Student: A phenylalanine sits in a loop of bacterial phosphopantetheine adenylyltransferase, at a site it shares with hydrophobic helix residues. This target's sequence is: MIALYPGSFDPFTIGHEDIISRAAKTFDGLVVGISEDNAKDNFLNYEQRLNLAQVLFSSFSNIQISCFRGLTVDFAKELGAEIIVRGIRNVTDYESESQMAQLNKQLAPSVETIFLNSPDKYRSISSTLVRQIHLLDGDISSFVSPITKDFLLKLK

The starting minibinder is: DKLYERVYKAALKIKKGRVKEYLKLVKENKGSPLLEEIRKIYEAKFAAVDNAFNAFESAYNAYKAAQ

Predicted structure:
């Protein structure tokens, strides 16, 4: 059974890494799908995010990193993935993710969405705040792995 | 133009102060359920500064175009 974990990952946080490692241990294979959102100013381009992911997850033999555009469910079907994995930090995440899961189920009935709860210790973490803190020369050590921090510092 | 730069620097100073405040609160509240609320507050605070500066920038650009 192959799962897809989609996101922008701009950048990867330790919250993302937690979900990825748990999904990789649960399913036969995991695709980490990096969204190519061309409608926004990305902090990292897709190649930078792809390269970072390959370093971060090199120890997992069953993880594949891939970029995609368009609907997540279309990409899941293209991969033969039966499961979309999403992380849930709180009730607000659940409400919005549940609505998206219903729409995705209507568009692709063969694809299910499964939620993994984020531990309490990761509730202060968001890629949005990581970007703001980093661009203002703040210390991001509490939110990203050392590999990600070093990667971002070299880009300055 | 000196006006634009002064407003930009003021916004930047506010955001840098909010980074310091946020990092201090995260450190002081490790393991607390308050961390989620603190995150939401500071996401809103950063957005408010950006929205205010964008409104200024739009007005400034309209004024410059009319000159």
């Amino acid at each position: 059974m192959i799962a897809l974990y989609p996101g922008s990952f701009d950048p990867f946080t330790i919250g993302h890494e937690d979900i990825i490692s748990r999904a990789a241990k649960t399913f036969d294979g995991l695709v980490v799908g990096i969204s190519e959102d061309n409608a926004k100013d990305n902090f990292l381009n897709y190649e930078q995010r792809l390269n970072l992911a390959q370093v971060l997850f090199s120890s997992f033999s069953n993880i594949q990193i891939s970029c995609f555009r368009g609907l997540t469910v279309d990409f899941a079907k293209e991969l033969g993935a039966e499961i979309i994995v999403r992380g849930i930090r709180n009730v607000t995440d659940y409400e919005s993710e549940s609505q998206m899961a219903q729409l995705n189920k209507q568009l692709a009935p063969s694809v299910e969405t499964i939620f993994l709860n984020s531990p309490d210790k990761y509730r202060s973490i968001s890629s949005t705040l990581v970007r703001q803190i980093h661009l203002l020369d703040g210390d991001i050590s509490s939110f990203v792995s050392p590999i990600t921090k070093d990667f971002l510092l070299k880009l300055k | 133009d000196k006006l634009y730069e002064r407003v930009y620097k003021a916004a930047l100073k506010i955001k840098k102060g909010r980074v310091k405040e946020y990092l201090k609160l995260v450190k002081e509240n490790k393991g607390s359920p308050l961390l989620e609320e603190i995150r939401k507050i500071y996401e809103a605070k950063f957005a408010a500064v950006d929205n205010a500066f964008n409104a200024f920038e739009s007005a400034y650009n309209a004024y410059k175009a009319a000159q």

How do they meet?

Tutor: The binder's first helix covers that phenylalanine, Phe143, and the target's Ile133 and Leu136. Its second helix reaches target Leu129 and a polar stretch including Arg89, Asn90, Arg123, Ser124 and Ser126. Every structure and effect on binding here comes from computation, not experiment.

Student: The first round swaps binder Arg39 for tyrosine. What does Arg39Tyr do?

Tutor: This second-helix arginine hydrogen-bonds to target Arg123's backbone and touches Ser124 and Leu129, but lies near the similarly charged Arg89. The variant is expected to be a weaker binder. Its placement is uncertain, so contacts cannot say why.

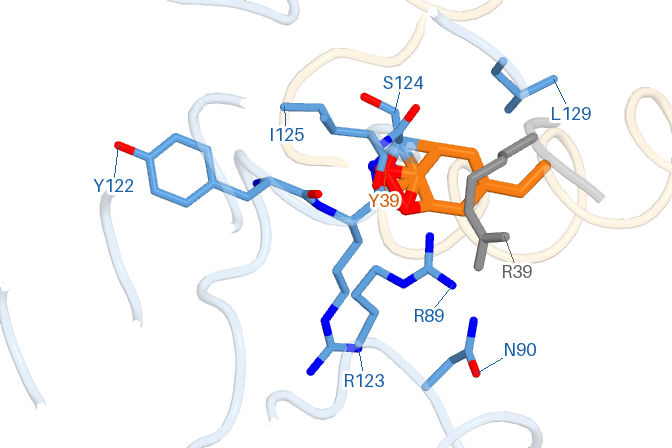
Arg39Tyr, with the old side chain gray, the new one orange, and target residues including Arg89, Arg123 and Ser124 blue. Only one of the repeated predictions is pictured each time, with dashes for its possible hydrogen bonds; a bond that most other predictions lack is treated as absent in the text.

Student: And Val19Trp with Glu36Lys?

Tutor: First-helix Val19 rests against target Ile133 and Leu136, while second-helix Glu36 hydrogen-bonds to target Asn90 and forms a salt bridge with Arg123. A weaker binder is expected, with no reliable pose. Crowding or charge repulsion could be responsible.

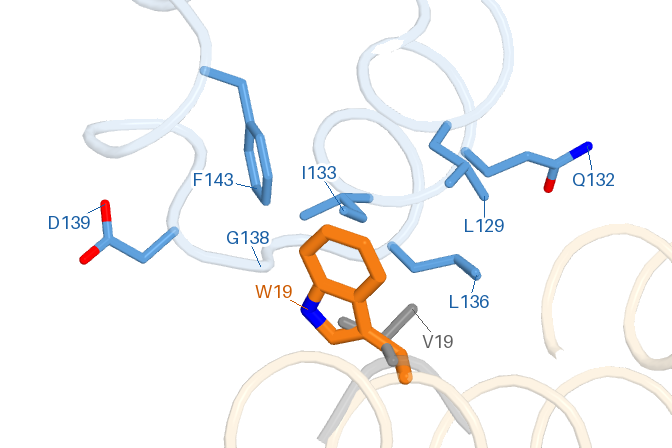
Val19Trp overlaid on the earlier pose, near target Ile133 and Leu136.

Student: What about Tyr22Ala?

Tutor: This first-helix tyrosine touches target Leu129, Ile133 and Phe143, and hydrogen-bonds to Ser124's backbone. The design is expected to bind more weakly. Its position is unclear, but alanine probably leaves that hydrophobic patch poorly covered.

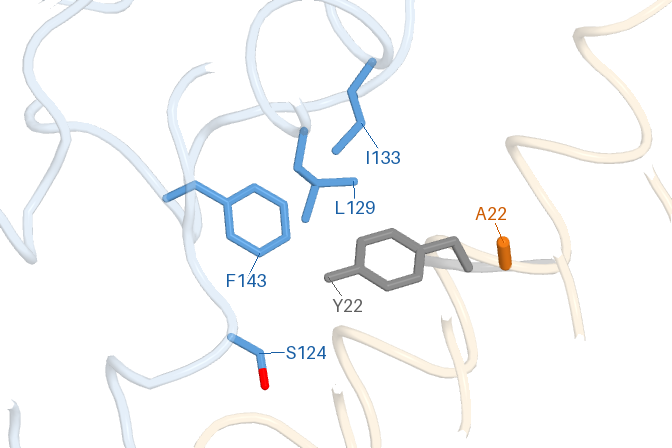
Tyr22Ala beside target Ser124, Leu129, Ile133 and Phe143.

Student: How does Arg39Ala fare?

Tutor: It removes the arginine that bonds to target Arg123 close to Arg89. This is expected to be a much stronger binder, and it replaces the start as the incumbent, the design later swaps build on. Ala39 touches only target Ser124. Binder Lys15 and Tyr22 lose their hydrogen bonds, and Leu35 its contact. Relief from repulsion may help, but tyrosine also removes the charge, so small size probably matters too.

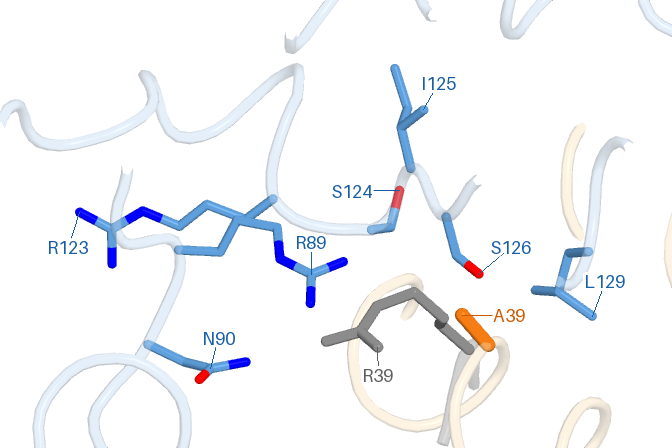
Arg39Ala among target Arg89, Arg123, Ser124 and Leu129.

Student: What comes of Ala48Val with Tyr63Trp?

Tutor: Neither second-helix residue has a steady hold on the target. The pair is expected to make a weaker binder than the incumbent. Their replacements make no steady contact either, leaving the loss unexplained.

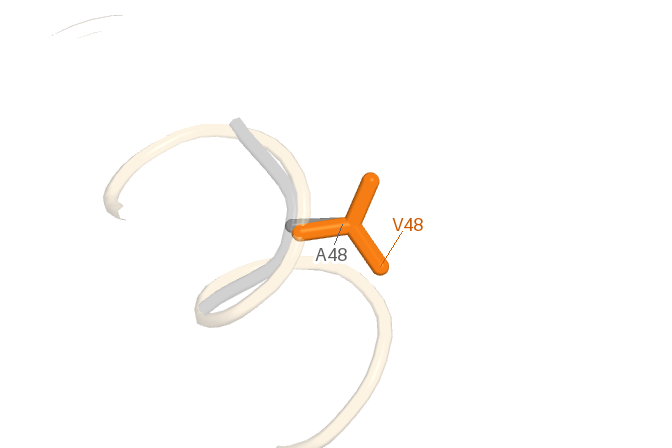
Ala48Val, with no target residue near enough to draw.

Student: And Glu36Phe?

Tutor: In the incumbent, Glu36 hydrogen-bonds to target Asn90 and touches Arg123. Expect a weaker binder. The ring meets target Arg89, Asn90, Arg123 and Ser124 but loses the hydrogen bond, suggesting that this polar, positive patch suits a carboxylate better.

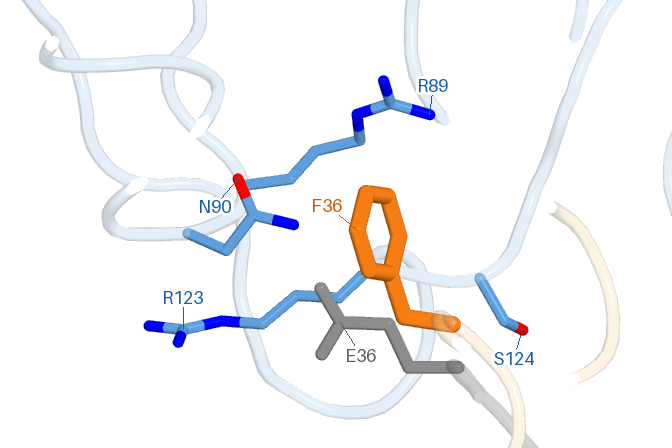
Glu36Phe against target Arg89, Asn90, Arg123 and Ser124.

Student: What does Glu43Gln do?

Tutor: Second-helix Glu43 hydrogen-bonds to target Ser126 and leans on Leu129. The variant is expected to be a weaker binder. Glutamine keeps the Leu129 contact but drops the bond, though binder Lys16 gains a salt bridge to target Asp137. The serine's hydroxyl probably prefers a charged acceptor.

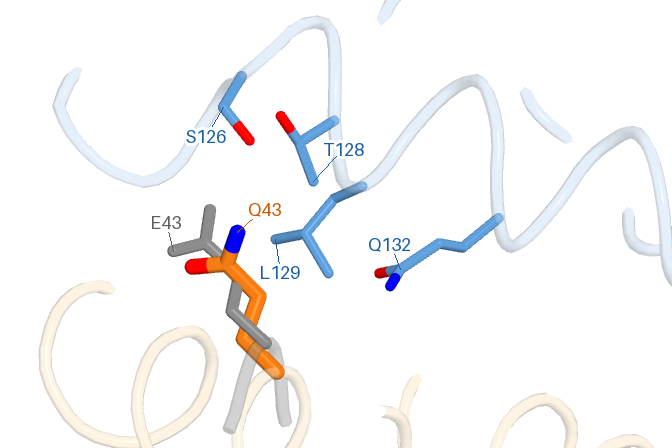
Glu43Gln near target Ser126, Thr128, Leu129 and Gln132.

Student: How about Lys15Trp?

Tutor: Lys15, on the first helix, lies against target Leu136. A much weaker binder is expected. No dependable arrangement emerges, but the rigid indole may not fit where a flexible chain does.

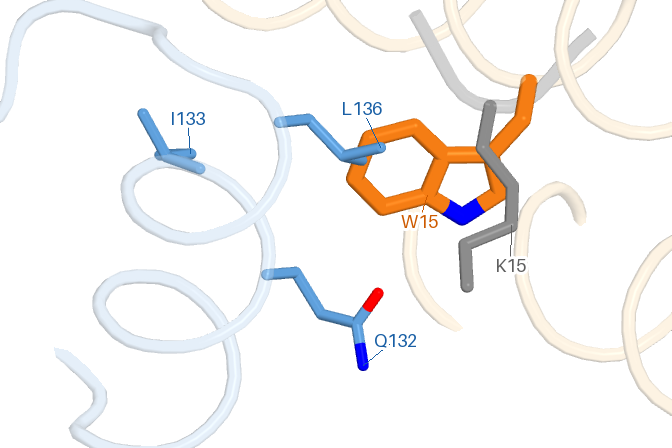
Lys15Trp overlaid on the earlier pose, beside target Gln132, Ile133 and Leu136.

Student: The next round pairs Leu23Phe with Val26Leu. What happens?

Tutor: Both first-helix residues touch target Phe143, and Leu23 also reaches target Ile133 and Gly138. Together the swaps are expected to give a far weaker binder, whose placement is unresolved. Extra bulk may spoil a close fit, though neither swap can be singled out.

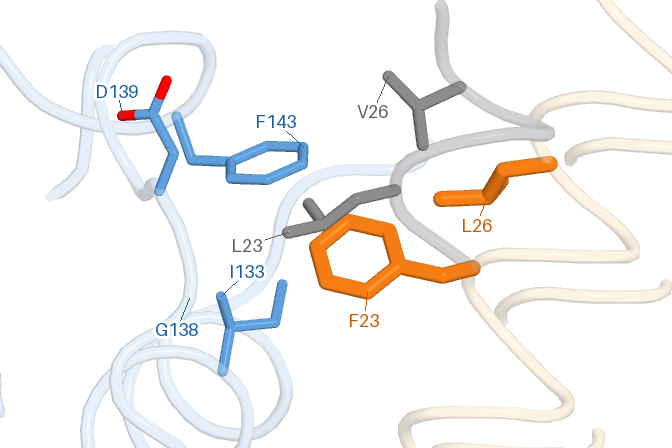
Leu23Phe and Val26Leu near target Ile133, Gly138, Asp139 and Phe143.

Student: And Lys16Gly with Phe46Tyr?

Tutor: First-helix Lys16 touches target Leu136, and second-helix Phe46 touches target Leu129 and Gln132. This design is expected to be a much weaker binder, and its pose is doubtful. Glycine could loosen the helix, or the added hydroxyl could be hard to accommodate.

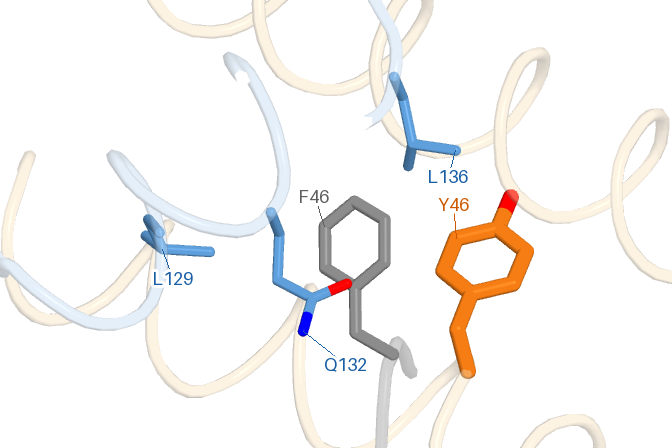
Phe46Tyr overlaid on the earlier pose, by target Leu129, Gln132 and Leu136.

Student: What about Lys15Arg?

Tutor: This again replaces the lysine lying on target Leu136. The expectation is a weaker binder. Arginine only grazes target Gln132 and Leu136. Taken with tryptophan, that suggests lysine's slender shape matters, beyond its charge.

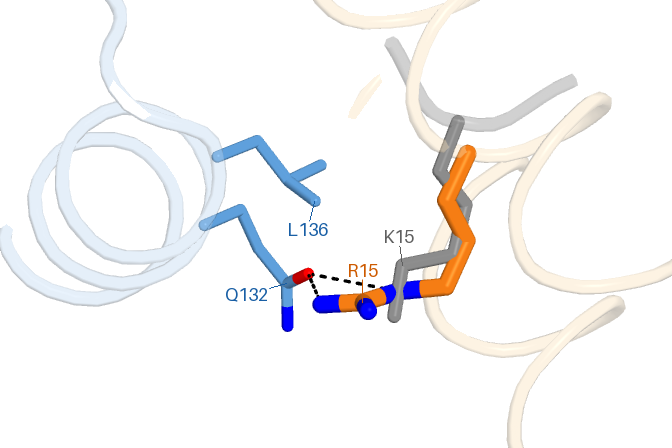
Lys15Arg beside target Gln132 and Leu136.

Student: How do Leu23Lys and Ala39Leu fare together?

Tutor: Leu23 sits against target Ile133, Gly138 and Phe143, and Ala39 against target Ser124. The result is expected to be a far weaker binder, with no trustworthy pose. Charge in a hydrophobic patch and renewed bulk at position 39 are both plausible causes.

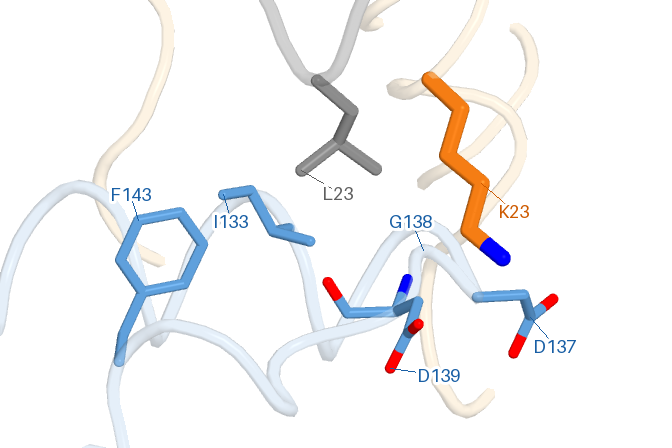
Leu23Lys overlaid on the earlier pose, near target Ile133, Gly138 and Phe143.

Student: What comes of Lys9Arg with Arg18Leu?

Tutor: Neither first-helix residue steadily touches the target. The variant is expected to be a stronger binder and becomes the incumbent. The new residues make no steady contact either, and binder Glu36 stops touching target Arg123. The contacts do not explain the gain, and neither swap earns credit alone.

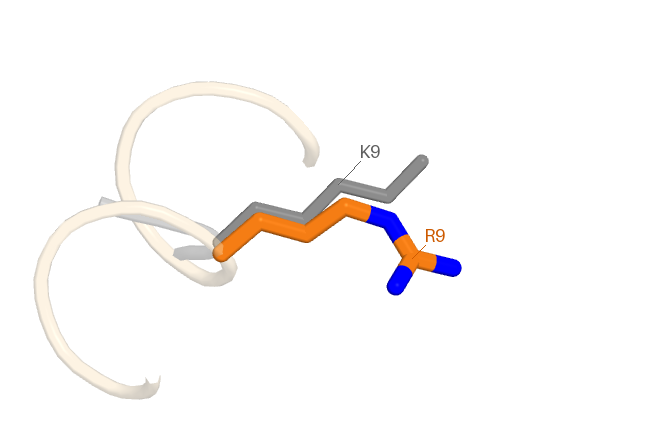
Lys9Arg, with no target residue close enough to show.

Student: And Ala11Trp?

Tutor: Ala11, also on the first helix, has no lasting target contact. A stronger binder is expected, so this swap is carried forward too. Tryptophan makes no lasting contact itself, but binder Lys15 regains its hydrogen bond to target Gln132. The ring, one helical turn away, may help position that lysine.

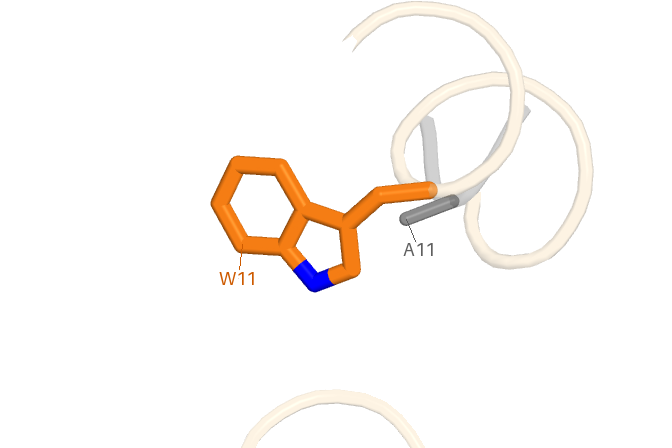
Ala11Trp, with no target residue within drawing range.

Student: What does Phe46Asn do?

Tutor: The phenylalanine rests on target Leu129 and Gln132. Its replacement is expected to leave a much weaker binder. The geometry is uncertain, but a small polar amide probably cannot supply the ring's hydrophobic surface.

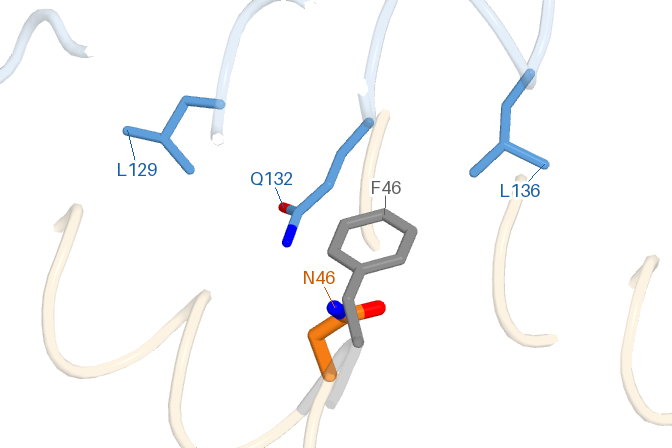
Phe46Asn near target Leu129, Gln132 and Leu136.

Student: How about Val19Ile with Tyr42Gln?

Tutor: Val19 touches target Ile133 and Leu136, while second-helix Tyr42 just brushes target Leu129. This pair is expected to make a far weaker binder, with no settled pose. Position 19 may lack room for anything larger, or the tyrosine may support the binder's fold. The round cannot separate these.

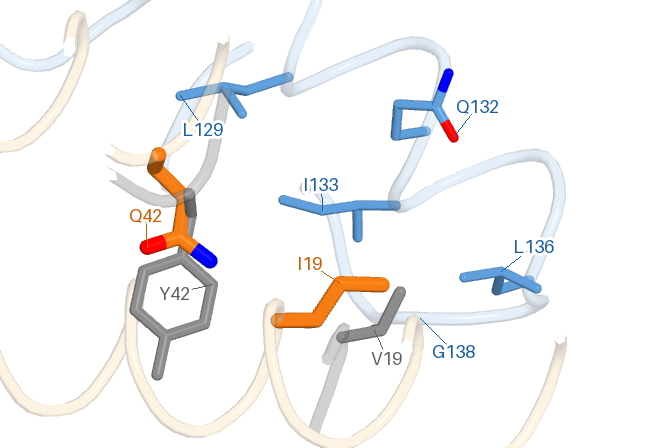
Val19Ile and Tyr42Gln beside target Leu129, Gln132, Ile133 and Leu136.

Student: Which design comes out best?

Tutor: The incumbent carrying Lys9Arg, Ala11Trp, Arg18Leu and Arg39Ala, which is expected to be a much stronger binder than the start. Its sequence is: DKLYERVYRAWLKIKKGLVKEYLKLVKENKGSPLLEEIAKIYEAKFAAVDNAFNAFESAYNAYKAAQ

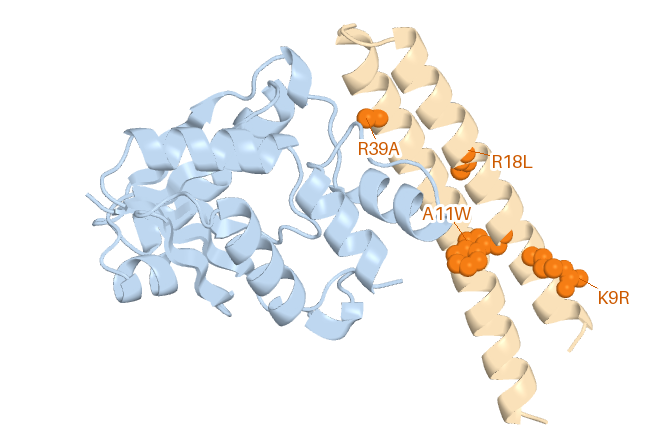
The final complex, with the target pale blue, the binder pale orange and the changed side chains as orange spheres.

Student: So what does this target want from a binder?

Tutor: The predictions favor a closely fitted hydrophobic face. In the confidently modelled final interface, binder Val19, Tyr22, Leu23, Val26 and Phe46 cover target Leu129, Ile133, Leu136 and Phe143, with binder Lys15 and Lys16 also lying on Leu136. Hydrogen bonds surround this, from binder Glu36 to target Asn90, Glu43 to target Ser126, and both Lys15 and Asp50 to target Gln132.

That means aromatic rings at binder positions 22 and 46, modest aliphatic side chains at 19, 23 and 26, glutamates at 36 and 43, lysine at 15, and a small residue at 39. Trp11 and the pair Arg9 and Leu18 appear to help indirectly. The predictions disfavor removing those rings or carboxylates, enlarging 15 or 39, and adding bulk or charge to the aliphatic positions, though that last lesson rests only on paired swaps.